Side-chain swaps in a nanobody designed against a DUF6957 domain protein

The starting design was a nanobody (VHH) of 122 residues, for which the model found no reliable position on its target, a DUF6957 domain-containing protein from Gammaproteobacteria. All structures were predicted, and every effect came from comparing modelled interfaces rather than from measurement.

Target: MKSLKEITELLYASGVPMPGSSMSDEDALSYARKNFPCGNFCLVRDWLWLDIETTDAQRHALEKTQRQPALIYAHQVVFDSERRWDVGDFVRSSLLHQFSKGFHFKTLNSVYLLLGPGSRKRANAGTIACLI

Starting nanobody: QVQLVESGGGSVQPGESLRLSCQASGRISDFVEMAWYRQAPGKQRELVARIPNIGRIKYGDSAWGRFTISRDNTRNTVYLQMTSLNVEDTAVYYCNGRRLERGDNPRIVHYWGRGTQVTVSS

Co-folded model of the target and the binder:
């Protein structure tokens, strides 16, 4: 059962600290436009890396489609290249395809650039489904 | 359906204080988070402060040290106490809440107030 307490604890209680890029918002935007001039990108702060509890069969099925059972939930969108999210919105990514350079969280559709410190947690799929 | 209504905005001189209120039509204890955002002319909306149901209060960079967010669950009201105001604080201030909508497909939905104008001028 998905309760207010479960969701609140997932979003706001402590997790394992994880570093992101130290770039300012301005520098990160310049970086993103230079490195992803034709691609979709989203700059985020106060982010959570959520490892999704899966069976081995579920993980294997995801791997066949080049996905991993993890996603980003961020309390703050700094900038979104497609204007899907306004400043002050929260965002939940689709599943991870590739993580690189210590802050490039790439999905099949977009790159989430992780700015500043965040945290890493485990969660079941049902609780994560409430996060949009 | 919940409505958020801001009040307490107005015109003040630099150095003065204002207290904004956000009245909810429902219980604010049912929200995972309440927050204040602001938007100055020609600028993007920015976080001023947020107060989750559980966890730490977060302040935006421009508000840190000068503004205090608080809530009164019995009055279903969230406050923003602003002190040492300067011209750069001139903006429309918006109340925001993230609420768990229950039902067959429970999800987090956020609500916005219509905003209240704060003007700081000499």
């Amino acid at each position: 059962m998905k309760s207010l307490k479960e969701i609140t604890e997932l979003l706001y209680a402590s997790g394992v600290p994880m570093p992101g890029s130290s770039m300012s918002d301005e520098d990160a935007l310049s970086y993103a436009r230079k490195n992803f001039p034709c691609g979709n990108f989203c700059l985020v702060r106060d982010w959570l890396w959520l490892d999704i509890e899966t069976t081995d069969a579920q993980r294997h099925a995801l791997e066949k489609t080049q996905r991993q059972p993890a996603l980003i939930y961020a309390h703050q969108v700094v900038f979104d290249s497609e204007r899907r999210w306004d400043v002050g919105d929260f965002v939940r990514s689709s599943l991870l395809h590739q993580f690189s350079k210590g802050f490039h969280f790439k999905t099949l559709n977009s790159v989430y650039l992780l700015l500043g410190p965040g945290s890493r947690k485990r969660a079941n799929a049902g609780t994560i489904a409430c996060l949009i | 359906q919940v409505q958020l209504v801001e009040s307490g905005g107005g015109s003040v001189q630099p150095g003065e204080s204002l207290r904004l209120s956000c009245q909810a039509s429902g219980r604010i204890s049912d929200f995972v988070e309440m927050a204040w955002y602001r938007q100055a002319p020609g600028k993007q909306r920015e976080l001023v402060a947020r107060i989750p149901n559980i966890g730490r209060i977060k302040y935006g960079d421009s508000a840190w040290g000068r503004f205090t967010i608080s809530r009164d669950n019995t009055r279903n009201t969230v406050y923003l106490q602003m002190t040492s105001l300067n011209v750069e604080d001139t903006a429309v201030y918006y109340c925001n809440g993230r609420r768990l909508e229950r039902g067959d497909n429970p999800r987090i939905v956020h609500y916005w107030g219509r905003g209240t104008q704060v003007t700081v001028s000499s």

Residues were numbered sequentially along each chain, not by an antibody scheme. Each trial altered the baseline, meaning the best design so far, and every swap was in the binder.

The first trial, F31→I + R98→F, lowered computed binding. It traded an aromatic ring in CDR1 for a branched aliphatic group, and a positive charge in CDR3 for a ring. Neither design docked convincingly, so no contact could explain the decline.

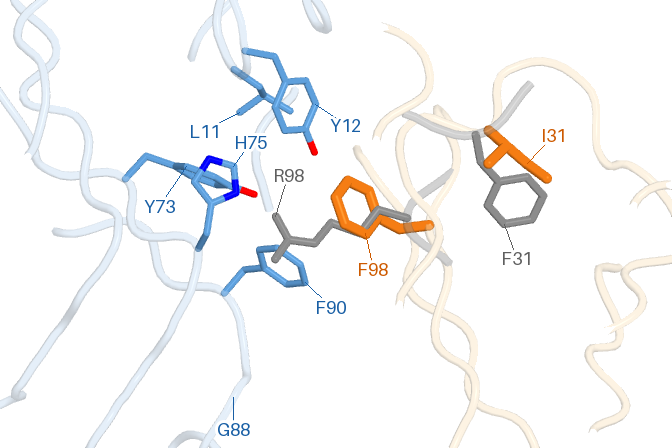
R98→F + F31→I near target Y12, Y73 and F90, with old side chains in gray, new ones in orange and target residues in blue. Only one of the repeated predictions is pictured each time, with dashes for its possible hydrogen bonds; only those that persist from model to model count as bonds in the text.

E33→N, in CDR1, left computed binding about level. The shorter, neutral asparagine lay against Y12 in a target helix, whereas the glutamate version had no dependable pose. That contact brought no clear advantage, and the starting design remained the baseline.

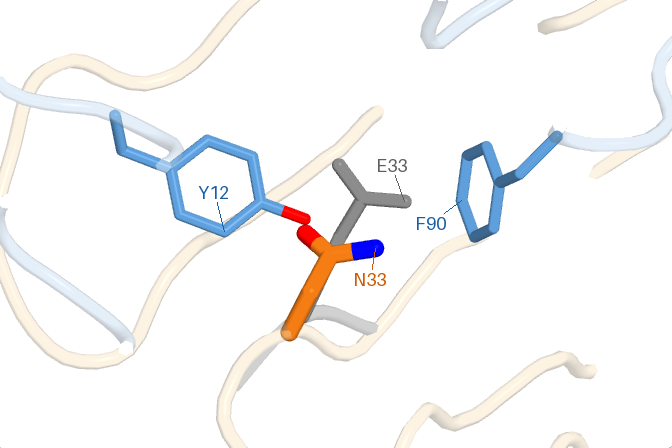
E33→N beside target Y12 and F90.

With S29→N + R50→Y, the nanobody was less likely to bind, by the model. A small CDR1 hydroxyl had become an amide and a CDR2 arginine a neutral aromatic residue, but the placement stayed too uncertain to suggest a cause.

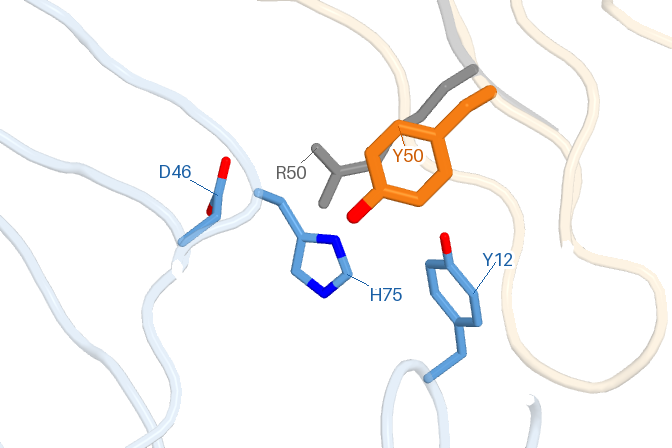
R50→Y near target Y12, D46 and H75.

R50→E + R98→E sent computed binding down. The pair reversed one positive charge in CDR2 and another in CDR3. Without a trustworthy pose, the loss could not be traced to repulsion from any particular target residue.

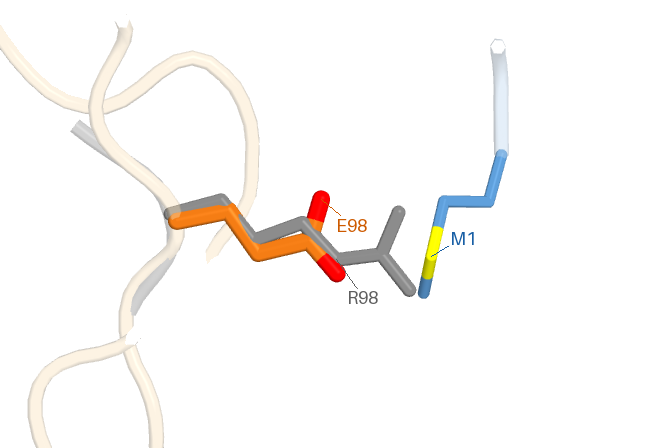
R98→E near target M1, with the old binder laid onto the new pose.

After P52→L + I108→E, computed binding fell. CDR2 had lost a proline's backbone restraint and CDR3 had exchanged a hydrophobic residue for an acid. The docking was still unresolved and offered no explanation, and the starting sequence was kept.

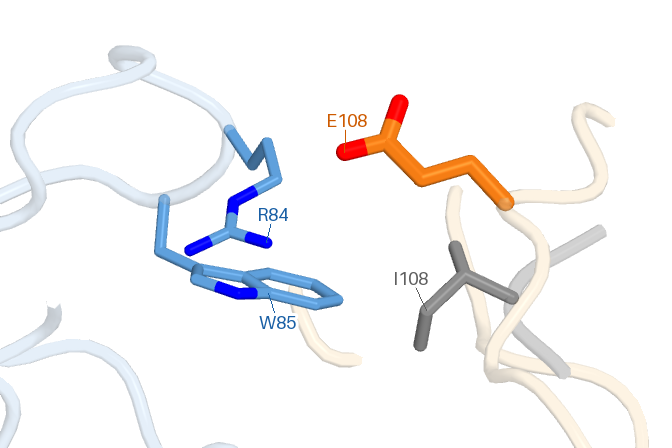
I108→E near target R84 and W85, with the old binder laid onto the new pose.

E33→D + N53→R raised computed binding greatly. A defined interface appeared, in which D33 of CDR1 touched and hydrogen-bonded to target Y12, while R53 of CDR2 lay along target L4 and T8. The shorter acid may have placed its carboxylate well for the tyrosine, and arginine's long stem could cover the helix surface. Their separate shares were unknown, and both entered the baseline.

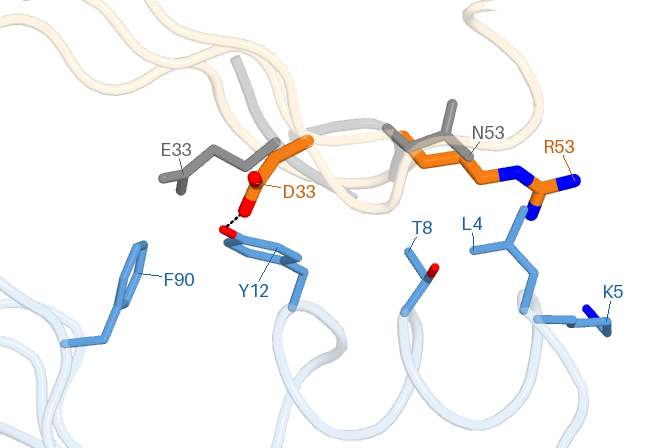
E33→D + N53→R beside target L4, T8 and Y12.

D33→N + R107→K made the design far less likely to bind, by the model. In the baseline, D33 had bonded to target Y12 and R107 of CDR3 had rested on the target's terminal I132; the variant had no reliable pose. An amide accepts hydrogen bonds less strongly than a carboxylate, and lysine lacks arginine's flat end, so either swap could have mattered.

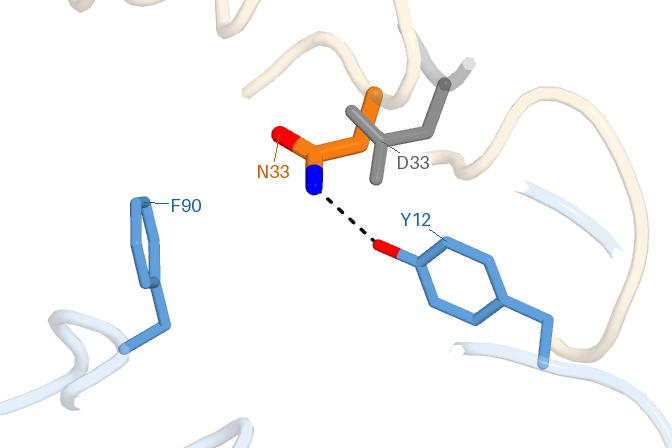
D33→N beside target Y12 and F90.

For F31→I + R50→L, computed binding dropped steeply. The docking became uncertain as well. Binder F31 had only grazed target L4, while R50 had lain against target F90. Arginine can pair its charge with an aromatic face as leucine cannot, which made position 50 the likelier cause, although this trial did not isolate it.

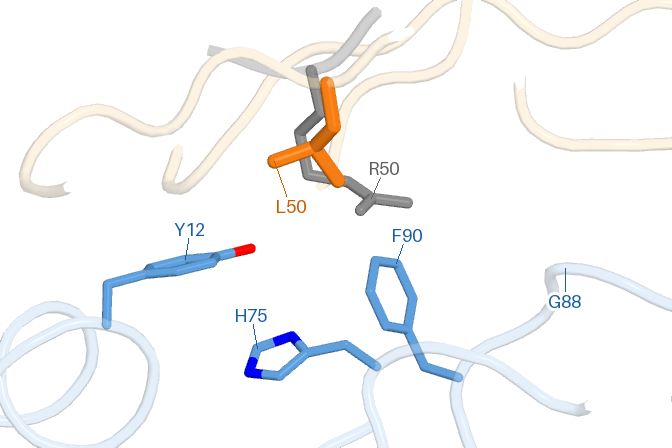
R50→L near target Y12, H75, G88 and F90.

I54→R + R98→K also brought a large fall in computed binding. I54 of CDR2 had covered target T8 and E9, and R98 of CDR3 had hydrogen-bonded to target Y12 and Y73 while leaning on F90. No credible pose survived. Lysine kept the charge but perhaps could not span those aromatic residues, and arginine may have fitted poorly in place of the compact isoleucine.

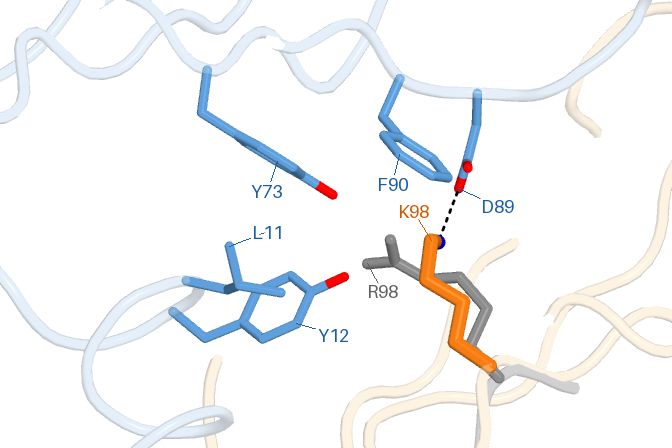
R98→K among target Y12, Y73, D89 and F90.

With R102→E + I108→L, both in CDR3, computed binding went up. R102 had brushed target K2, S3 and L4, whereas E102 made no lasting contact. L108, like the isoleucine, pressed on target I7 and shared a backbone hydrogen bond with C130. Binder R98, meanwhile, lost its bond to Y12. The contacts did not explain the gain, though removing a positive charge near K2 or improving the fit against I7 might have helped. Both swaps were carried forward.

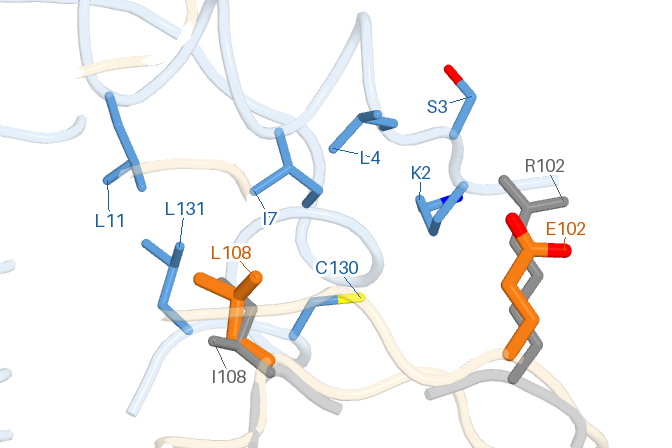
I108→L + R102→E near target K2, L4, I7 and C130.

H110→R, in CDR3, made the nanobody more likely to bind, by the model. Histidine had rested on target F90; arginine kept that contact and added a salt bridge to neighboring D89. Binder framework residue Y37 also came against target D86 and D89, hydrogen-bonding to the latter, while R50 lost its contact with F90. A long, positive side chain appeared to suit this pairing of an acid and a ring, and R110 joined the baseline.

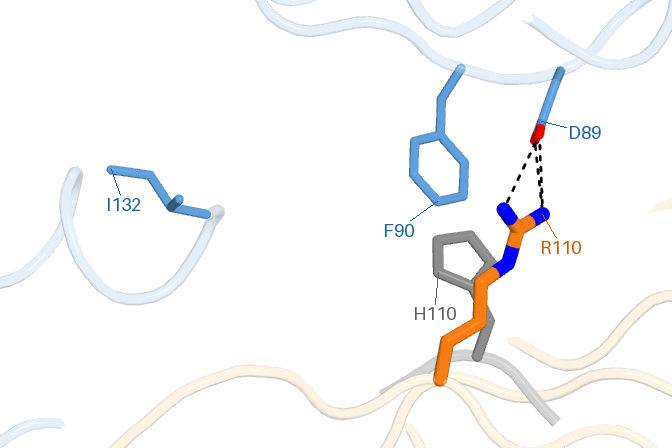
H110→R beside target D89, F90 and I132.

Computed binding after R50→I + R98→G was much lower. R50 had formed a salt bridge with target D89 and a hydrogen bond to the H75 backbone, but isoleucine merely skimmed Y12 and F90. Glycine held neither of R98's contacts, with Y73 and F90. In the framework, Y37 lost its bond to target D89 and Q44 its bond to the W85 backbone. New contacts with target M1, T8 and C130 apparently could not replace this polar network.

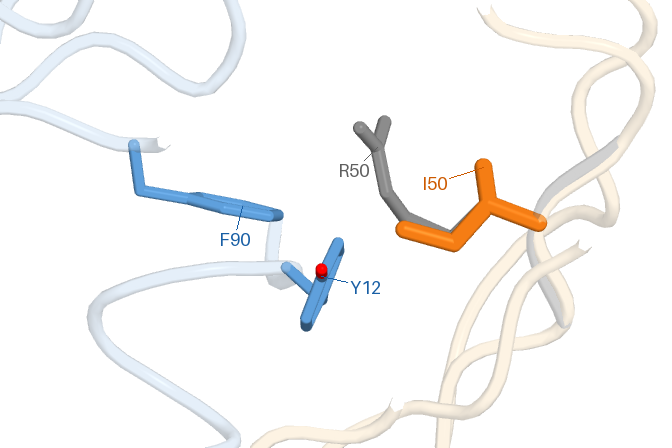
R50→I near target Y12 and F90, with the old binder laid onto the new pose.

R98→H reduced computed binding. Histidine still lay on target F90 but lacked the hydrogen bond to Y73. Binder Y37 exchanged its contacts with D86 and D89 for one with G88, and V32 came against target T8. Because this swap stood alone, it suggested that covering F90 was insufficient and that arginine's reach and hydrogen bonding mattered here. R98 was retained.

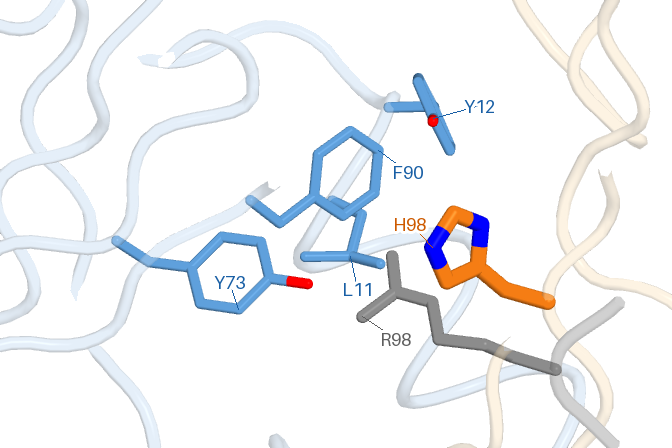
R98→H among target L11, Y12, Y73 and F90.

V32→Q + K58→Q increased computed binding. In CDR1, valine had only lightly touched target L4, I7, T8 and Y12, whereas the longer glutamine settled on I7 and hydrogen-bonded to T8. In CDR2, K58 had formed a salt bridge with target D46 and a hydrogen bond with Q76; Q58 instead bonded to the backbone of H75 and G88. An amide both donates and accepts hydrogen bonds, which plausibly suited both sites.

The surrounding contacts shifted too. Binder Q44 gained a hydrogen bond to target R83, R50 returned to F90, and R53 went from packing on T8 to bonding with it. D33 lost its hold on Y12, so that contact was evidently dispensable in this setting. Neither swap could be credited alone, and both passed into the baseline.

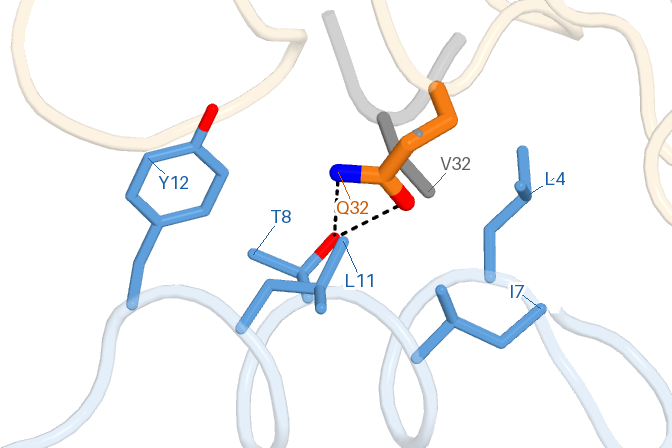
V32→Q beside target L4, I7, T8 and Y12.

F31→Y + R98→K left the design much less likely to bind, by the model. The variant could not be placed with confidence. F31 had been marginal, just reaching target L4, while R98 had engaged Y73 and F90. Both trials containing K98 had now lost the pose, which pointed toward the lysine without clearing the accompanying swaps.

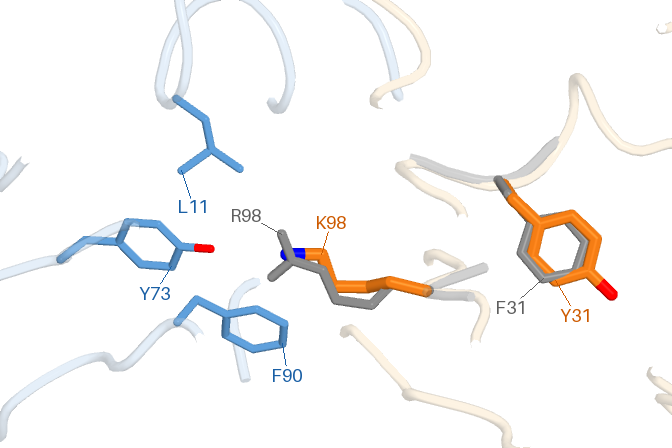
R98→K + F31→Y near target L11, Y73 and F90, with the variant laid onto the earlier design's pose.

R50→V + R56→E, both in CDR2, cut computed binding sharply. R50 had paired with target D89 and touched F90, and R56 had paired with D46 and touched Y12. Valine could form no salt bridge, and glutamate would have brought a like charge toward D46. Together these changes probably explained why no stable placement remained.

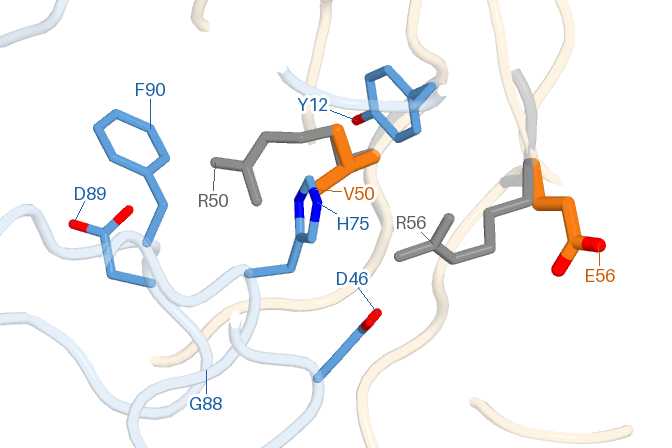
R50→V + R56→E near target Y12, D46, D89 and F90, with the variant laid onto the earlier design's pose.

With V109→T + R110→K, in CDR3, computed binding went down. Neither valine nor threonine held a persistent target contact, and lysine preserved both the salt bridge to D89 and the contact with F90. The contacts therefore left the loss unexplained. Lysine may have covered the ring less well, or threonine may have disturbed the loop.

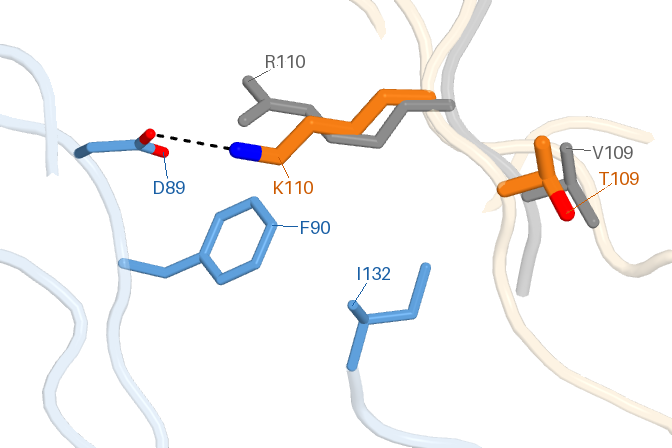
R110→K + V109→T near target D89, F90 and I132.

The best design overall was thus the baseline carrying V32→Q + E33→D + N53→R + K58→Q + R102→E + I108→L + H110→R. It had a confidently modelled interface and was far more likely than the starting design to bind, by the model.

Final nanobody: QVQLVESGGGSVQPGESLRLSCQASGRISDFQDMAWYRQAPGKQRELVARIPRIGRIQYGDSAWGRFTISRDNTRNTVYLQMTSLNVEDTAVYYCNGRRLEEGDNPRLVRYWGRGTQVTVSS

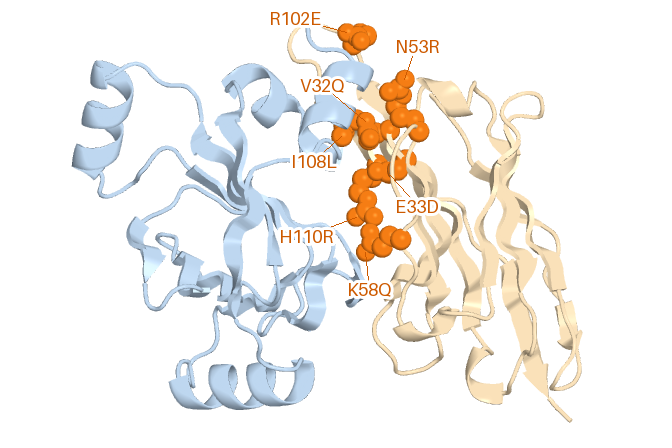
The whole final complex, with the target in pale blue, the binder in pale orange and side chains that differ from the start as orange spheres.

Taken together, the predictions favored arginines around the target's acidic and aromatic residues: binder R50 and R110 at D89 and F90, R98 at Y73 and F90, and R56 at D46 and Y12. Single swaps supported arginine over histidine at 98 and 110, while the evidence for 50 and 56 came only from paired swaps. Nearby, a neutral amide at 58 suited the backbone of target H75 and G88.

Along the target helix from L4 to Y12, the favored binder combined hydrophobic cover from P52, I54, L100 and L108 with long polar side chains, Q32 and R53, that bonded to T8. Binder R107 and L108 also held target C130. The framework contributed through Y37 and residues 44 to 47, which met the target between R83 and D89, with backbone bonds to V87 and a salt bridge from binder R45 to D86. These framework positions were never varied, nor was binder D61, which remained near the like charge of target D25.

The predictions argued against hydrophobic or acidic replacements for the interface arginines, and against assuming that lysine could stand in for them. They favored side chains at D89, F90 and Y73 that could cover a ring and make a polar bond at the same time.